Q: Which surface of the target does the binder cover?

A: The nanobody starts on a helix and the neighbouring strand of an iron-only hydrogenase system regulator from Bacteroidota. All structures and outcomes here are computed predictions, and real binding may differ.

Q: These are the sequences, numbered sequentially rather than by an antibody scheme.

Target: MKRRILGISVSNQRKVAEKVQKILTTYGCSIRTRLGLNETDDDTESGGLILLELIGDENEWIRLESELSAIEHTELKRMDFSS

Starting binder: EVQLVESGGGVVQPGGSLRLSCAASGFTDSSRYMYWYRQAAGIERELIASIGDDGSTYYVDSVKGRFTISRDNSENTMYLQMNSLRAEDTGLYYCAKLGLLPDPESGIVEILGNVWGQGTLVTVSS

Co-folded model of the target and the binder:
Amino acid sequence: MKRRILGISVSNQRKVAEKVQKILTTYGCSIRTRLGLNETDDDTESGGLILLELIGDENEWIRLESELSAIEHTELKRMDFSS
Amino acid sequence: EVQLVESGGGVVQPGGSLRLSCAASGFTDSSRYMYWYRQAAGIERELIASIGDDGSTYYVDSVKGRFTISRDNSENTMYLQMNSLRAEDTGLYYCAKLGLLPDPESGIVEILGNVWGQGTLVTVSS
Repeated sequence: MKRRILGISVSNQRKVAEKVQKILTTYGCSIRTRLGLNETDDDTESGGLILLELIGDENEWIRLESELSAIEHTELKRMDFSS
Repeated sequence: EVQLVESGGGVVQPGGSLRLSCAASGFTDSSRYMYWYRQAAGIERELIASIGDDGSTYYVDSVKGRFTISRDNSENTMYLQMNSLRAEDTGLYYCAKLGLLPDPESGIVEILGNVWGQGTLVTVSS
């Protein structure tokens, strides 16, 4: 059983938050856990961090990763654990 | 050095067809999936199709049944056959692959990022 943790660092939350959220909603069935860190409701250009625990189909994980990588002001890192 | 080079764009009338090509070079083992994205004026790039090295495919609803993605692994080339083109298909078409690099600071995680071609313009107009 492969477990993937995907980290998404957003450097300009105001410009990209809706796009990131839309993608996460589209792939919702592949996300077991979502943790938002340093996410604020203010309007500053502060950064945020989203951590995802992925489940299900690895083909969908890779597609999710590509779509997130297409968004400006995001930096993606991942870590895989084997069963 | 990794490179993606698109070709095949042009001007066609509605209902017409075009075939796009993407030649990939310099990739070693990160080429499991290749992607077509498109970008209309004033809109961000959006995924339209993908294909894996096992032949598995994915299409967004707006192109299903009209576009066919394929690849030739012996030539490291991906294709997009676009049929029944509509005005809303107008845009820059980009080939992409997801790149993976070890993070030199952590040593245990991977940095992800798409590698992009330069894009090929498709214009559908009467």

What do the binder edits Y58D, I108D and G113R do together?

A: Tyr58 rests against target Arg63, while Ile108 and Gly113 graze target Met79 and Ser69, respectively. The variant is a poorer predicted binder and is dropped. It has no reliable pose, so contacts cannot explain why.

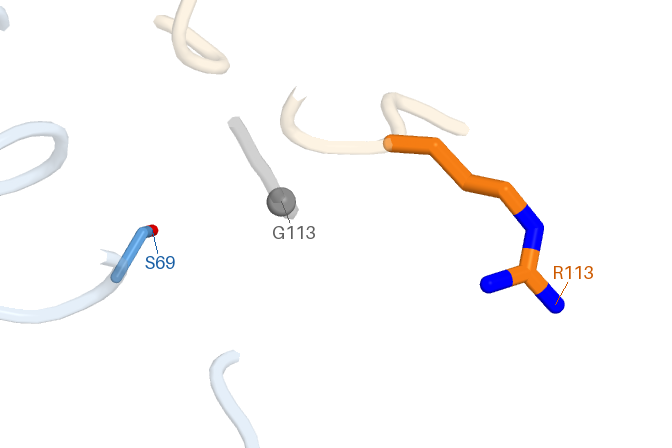
G113R overlaid on the earlier pose near target Ser69, with the old residue gray, the new orange and the target's blue. Only one of the repeated predictions is pictured each time, with dashes for its possible hydrogen bonds; the description keeps to bonds found in a majority of the models.

Q: What about V109T with L112D, in CDR3?

A: Val109 touches target Lys77. Leu112 lies against target Glu65, Leu76 and Arg78, with a backbone hydrogen bond to Leu76. The modelled interface improves greatly, making this the parent sequence. Thr109 takes over from binder Glu110 in pairing with the backbone of target Arg78, while Asp112 has no lasting contact. The loop may be realigning along the target strand, though neither edit can be credited alone.

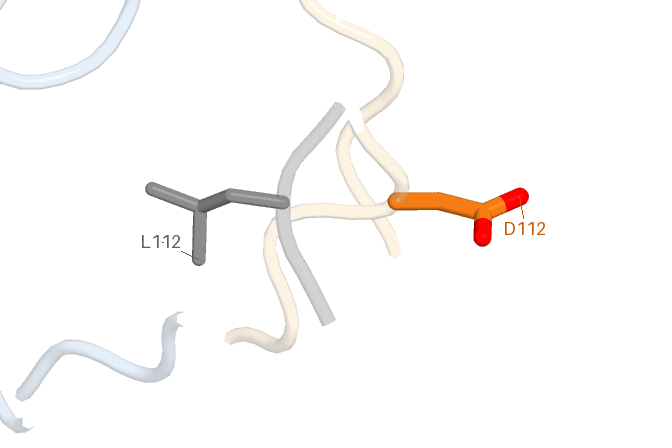
L112D, with the old binder overlaid on the new pose and no target residue near enough to draw.

Q: And Y35L, in CDR1?

A: Tyr35 sits against target Ile62 and Ser66. This variant is a better predicted binder and is carried forward. Leu35 meets target Arg63 and Ser66, and binder Tyr33 gains packing and a hydrogen bond with that arginine. The smaller side chain may let its neighbour settle against the helix.

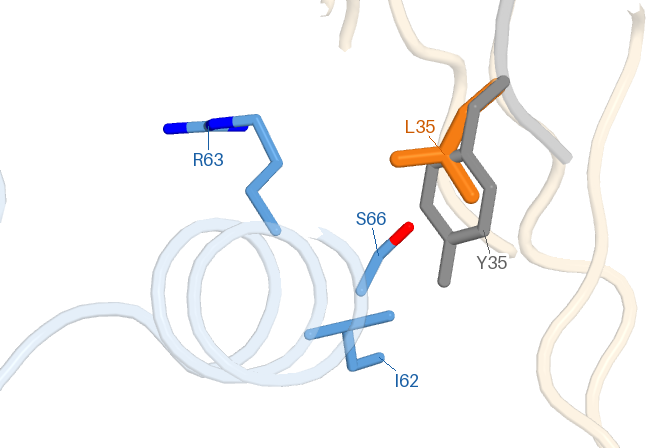
Y35L beside target Ile62, Arg63 and Ser66.

Q: What happens with G107Y and I111Y?

A: Gly107 skims target Arg78, Met79 and Asp80. Ile111 contacts target Glu65 and Leu76, bonding to the latter's backbone. The modelled interface deteriorates, so the parent sequence stays. Tyr107 still only skims, while Tyr111 adds target Leu6, Lys77 and Arg78 and a hydrogen bond to Glu65. These added contacts do not explain the decline.

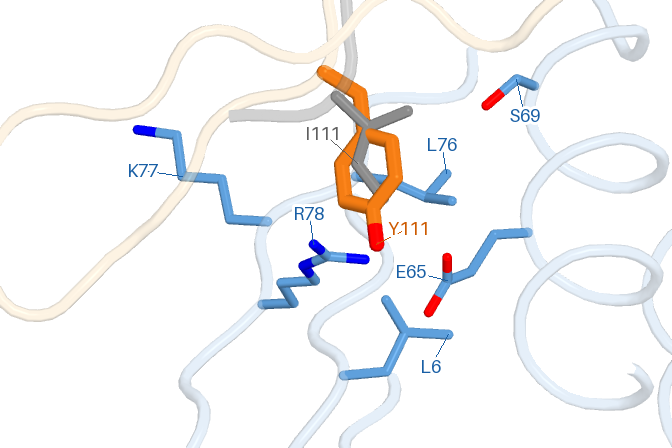
I111Y among target Leu6, Glu65, Ser69, Leu76, Lys77 and Arg78.

Q: How do D54T, L98M and G113N fare?

A: Asp54 brushes target Asn59, Leu98 rests on target Glu65 and Ser66, and Gly113 grazes target Ser69. The result is a much poorer predicted binder and is set aside. Thr54 loses contact, Met98 keeps the same partners, and Asn113 lightly touches target Ser69, Ile71 and Thr74. Binder Tyr33 loses its hold on target Arg63, which may contribute.

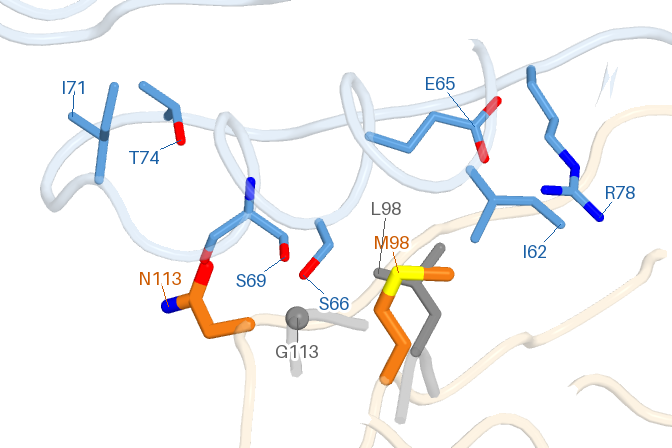
L98M and G113N with target Ile62, Glu65, Ser66, Ser69, Ile71, Thr74 and Arg78.

Q: And L100R with I111V?

A: Leu100 just reaches target Arg78, and Ile111 lies against target Glu65 and Leu76. The modelled interface deteriorates sharply, and neither edit is kept. Arg100 brings a positive charge near target Arg78, while Val111 keeps the backbone bond but trades target Glu65 for Arg78. Repulsion, altered packing or both could be responsible.

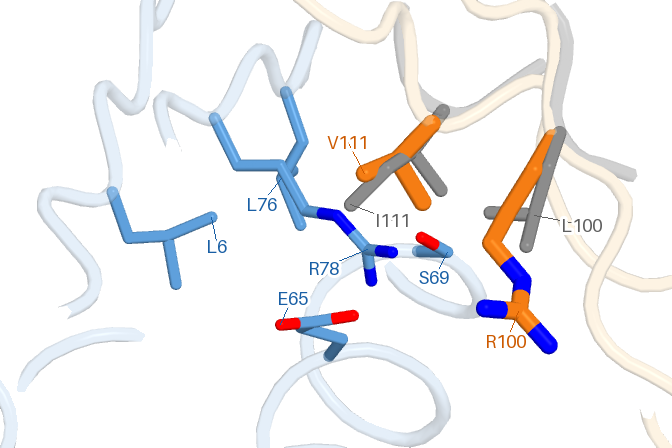
I111V and L100R with target Leu6, Glu65, Ser69, Leu76 and Arg78.

Q: What does Y58W do in CDR2?

A: Tyr58 leans on target Arg63. Predicted binding is about the same, so tyrosine stays. Trp58 covers the same arginine, and binder Ser50 gains a hydrogen bond to it. Either aromatic ring seems to offer a suitable flat surface.

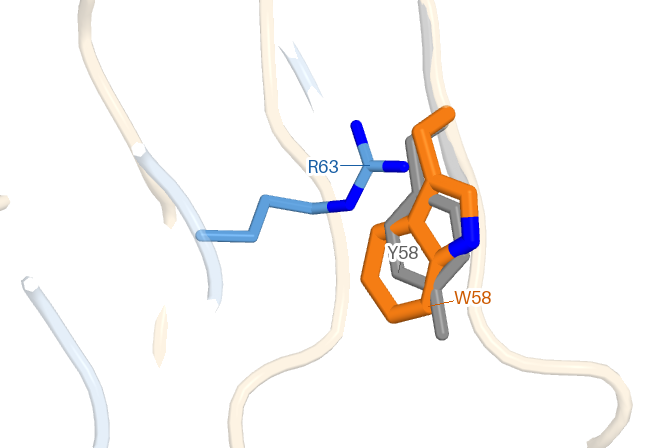
Y58W beside target Arg63.

Q: What about I111H?

A: Ile111 contacts target Glu65 and Leu76. Histidine makes a poorer predicted binder and is not retained. It keeps these contacts, hydrogen-bonds to target Glu65 and reaches Lys77. Taken with the tyrosine and valine variants, this suggests that isoleucine's shape matters more than an extra polar bond.

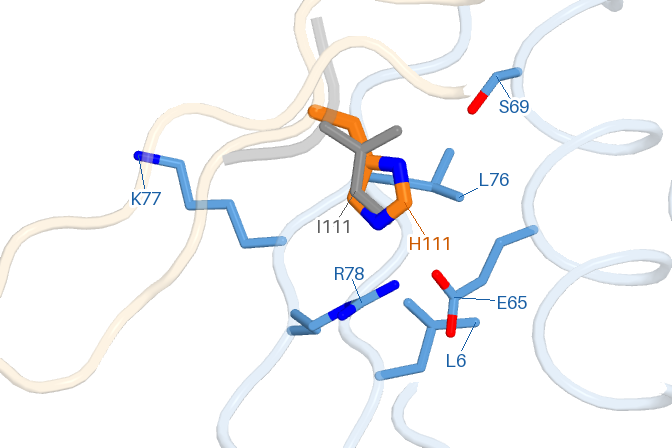
I111H among target Leu6, Glu65, Ser69, Leu76, Lys77 and Arg78.

Q: What follows from Y33D, G52A and N114L?

A: Tyr33 touches target Asn59, Ile62 and Arg63, hydrogen-bonding to Asn59 and Arg63. Gly52 brushes target Asn59, and Asn114 hydrogen-bonds to target Ser66. The modelled interface improves, and all three edits join the parent sequence. Asp33 touches target Ile62, Ala52 fits against target Glu58 and Asn59, and Leu114 rests on target Ser66. Binder Ser50 gains hydrogen bonds to target Asn59. Removing the ring may let CDR2 approach the helix, but the edits' separate effects are unknown.

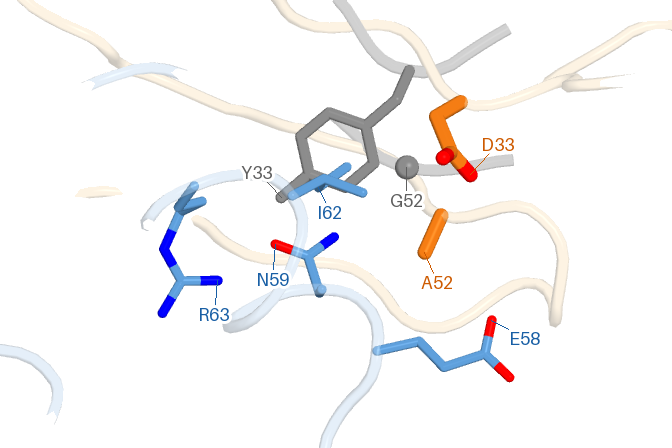
Y33D and G52A with target Glu58, Asn59, Ile62 and Arg63.

Q: And S31N, in CDR1?

A: Ser31 has no persistent target contact. The modelled interface is essentially unchanged, and the parent sequence stands. Asn31 grazes target Arg78, probably too lightly to matter.

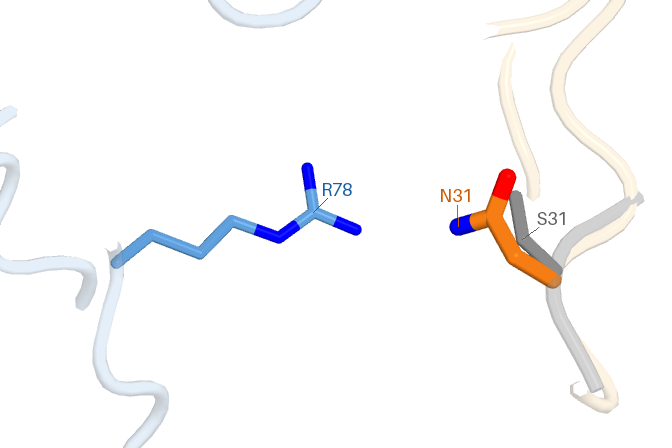
S31N near target Arg78.

Q: How does G107I fare?

A: Gly107 skims target Arg78 and Met79. This is a far poorer predicted binder, so glycine stays. No dependable pose emerges, but the loop may need glycine's flexibility or small size.

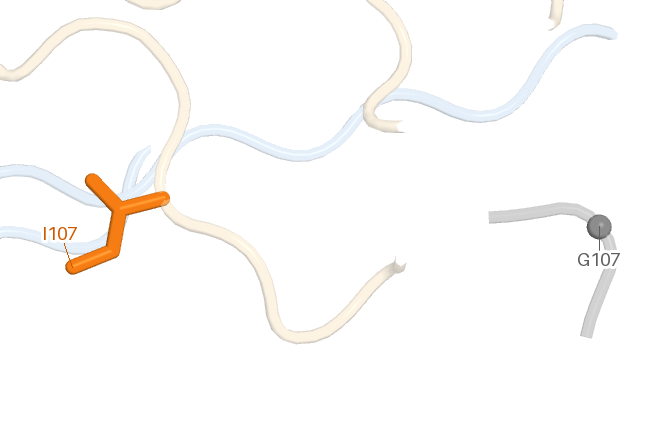
G107I overlaid on the earlier pose, with no target residue near enough to draw.

Q: What about A52D?

A: Ala52 sits against target Glu58 and Asn59. With aspartate the modelled interface deteriorates greatly, and the edit is dropped. Asp52 touches only Asn59, to which binder Ser50 and Ser56 lose hydrogen bonds. A larger, negative side chain near target Glu58 probably displaces CDR2.

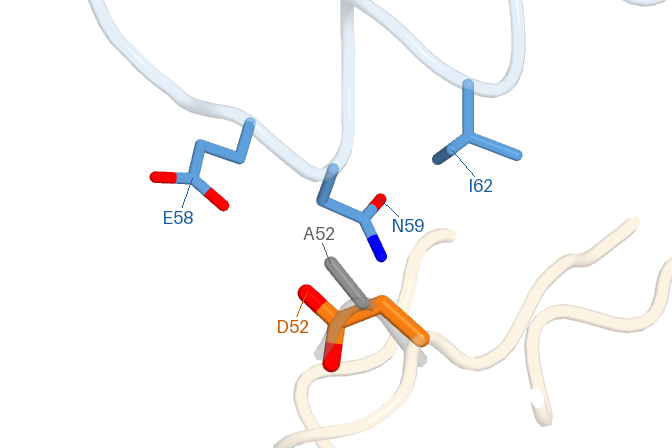
A52D beside target Glu58, Asn59 and Ile62.

Q: And D53L with L100V?

A: Asp53 brushes target Glu58, and Leu100 now rests against target Arg78. The pair gives a much poorer predicted binder and is discarded. Leu53 has no stable contact, Val100 scarcely reaches the arginine, and binder Ser50 loses its bonds to target Asn59. Shorter reach or a disturbed CDR2 could account for this.

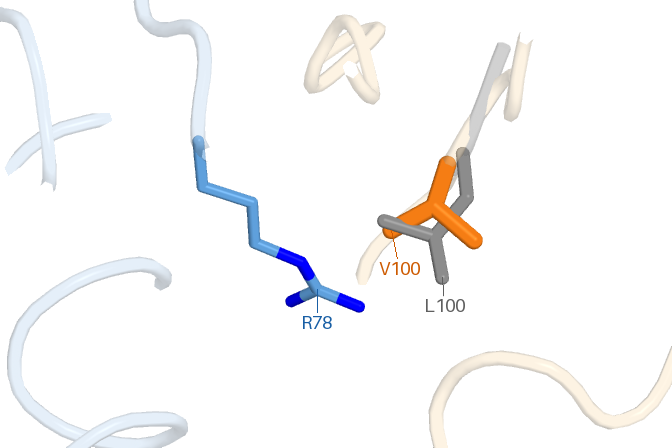
L100V near target Arg78.

Q: What do I108R and T109H do?

A: Ile108 lies against target Lys77 and Met79, while Thr109 touches target Arg78 and pairs with its backbone. The modelled interface deteriorates markedly, leaving the parent sequence in place. Arg108 retains only Met79, and His109 loses the backbone bond. Positive charge beside this basic stretch may disrupt the pairing, although neither edit is isolated.

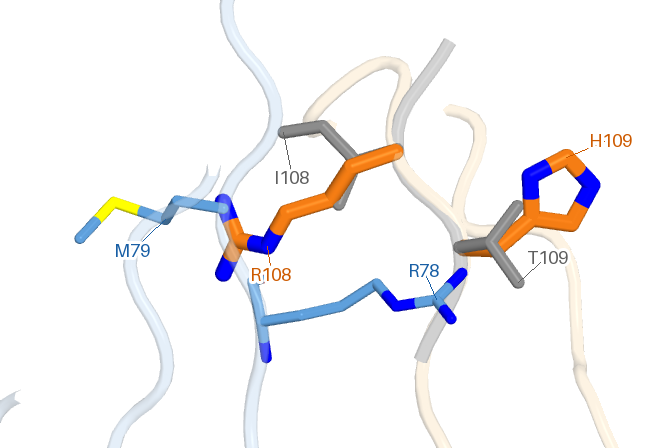
I108R and T109H near target Arg78 and Met79, with the old binder overlaid on the new pose.

Q: What happens with G113Y?

A: Gly113 lightly touches target Ser69. Tyrosine yields a far poorer predicted binder and is not kept. There is no trustworthy pose, but the arginine and asparagine variants also decline, hinting that this position has little tolerance for a side chain.

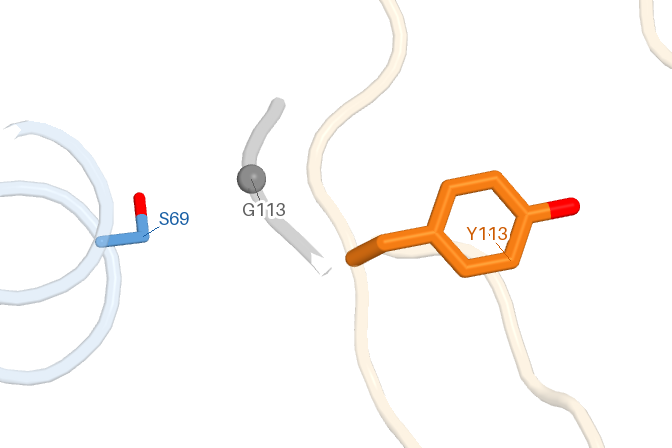
G113Y overlaid on the earlier pose near target Ser69.

Q: And S50Y with L100M?

A: Ser50 hydrogen-bonds to target Asn59, and Leu100 contacts target Arg78. The modelled interface deteriorates greatly, so both edits are dropped. Met100 keeps its partner, while Tyr50 exchanges the hydrogen bonds for packing against target Asn59, Ile62 and Arg63. Binder Ala52 and Asp54 leave target Glu58, suggesting that the ring pushes CDR2 away.

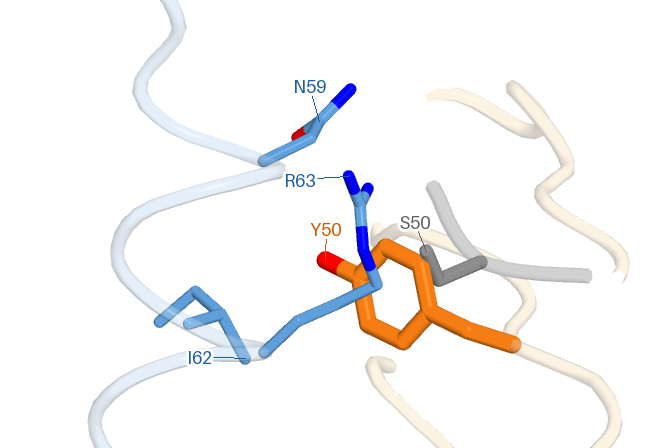
S50Y beside target Asn59, Ile62 and Arg63.

Q: Which design is best overall?

A: The one carrying Y33D, Y35L, G52A, V109T, L112D and N114L. It is a far better predicted binder than the start, with a confidently modelled interface.

Final binder: EVQLVESGGGVVQPGGSLRLSCAASGFTDSSRDMLWYRQAAGIERELIASIADDGSTYYVDSVKGRFTISRDNSENTMYLQMNSLRAEDTGLYYCAKLGLLPDPESGITEIDGLVWGQGTLVTVSS

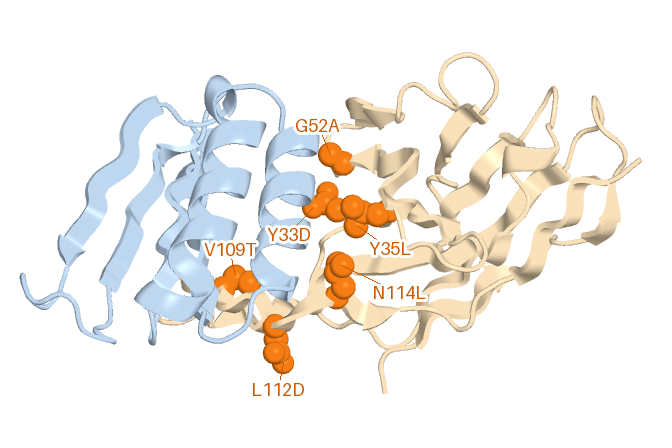
The final complex, with the target pale blue, the binder pale orange and side chains that differ from the start as orange spheres.

Q: What does this target want from a binder?

A: Along the strand, the predictions favor backbone pairing from binder Thr109 and Ile111 to target Arg78 and Leu76, supported by aliphatic side chains at binder positions 98, 100, 108 and 111. Along the helix, they favor small residues at binder positions 50 and 52 near target Asn59, an aromatic ring at 58 against target Arg63, and leucine over tyrosine at 35. Binder Asp33 and Leu114 cover target Ile62 and Ser66, though their individual value is uncertain.

The predictions disfavor replacing binder Gly107 or Gly113, putting a ring at 111, or placing an acid at 52. Combined edits also caution against bulk at binder position 50 and positive charge facing target Lys77 and Arg78.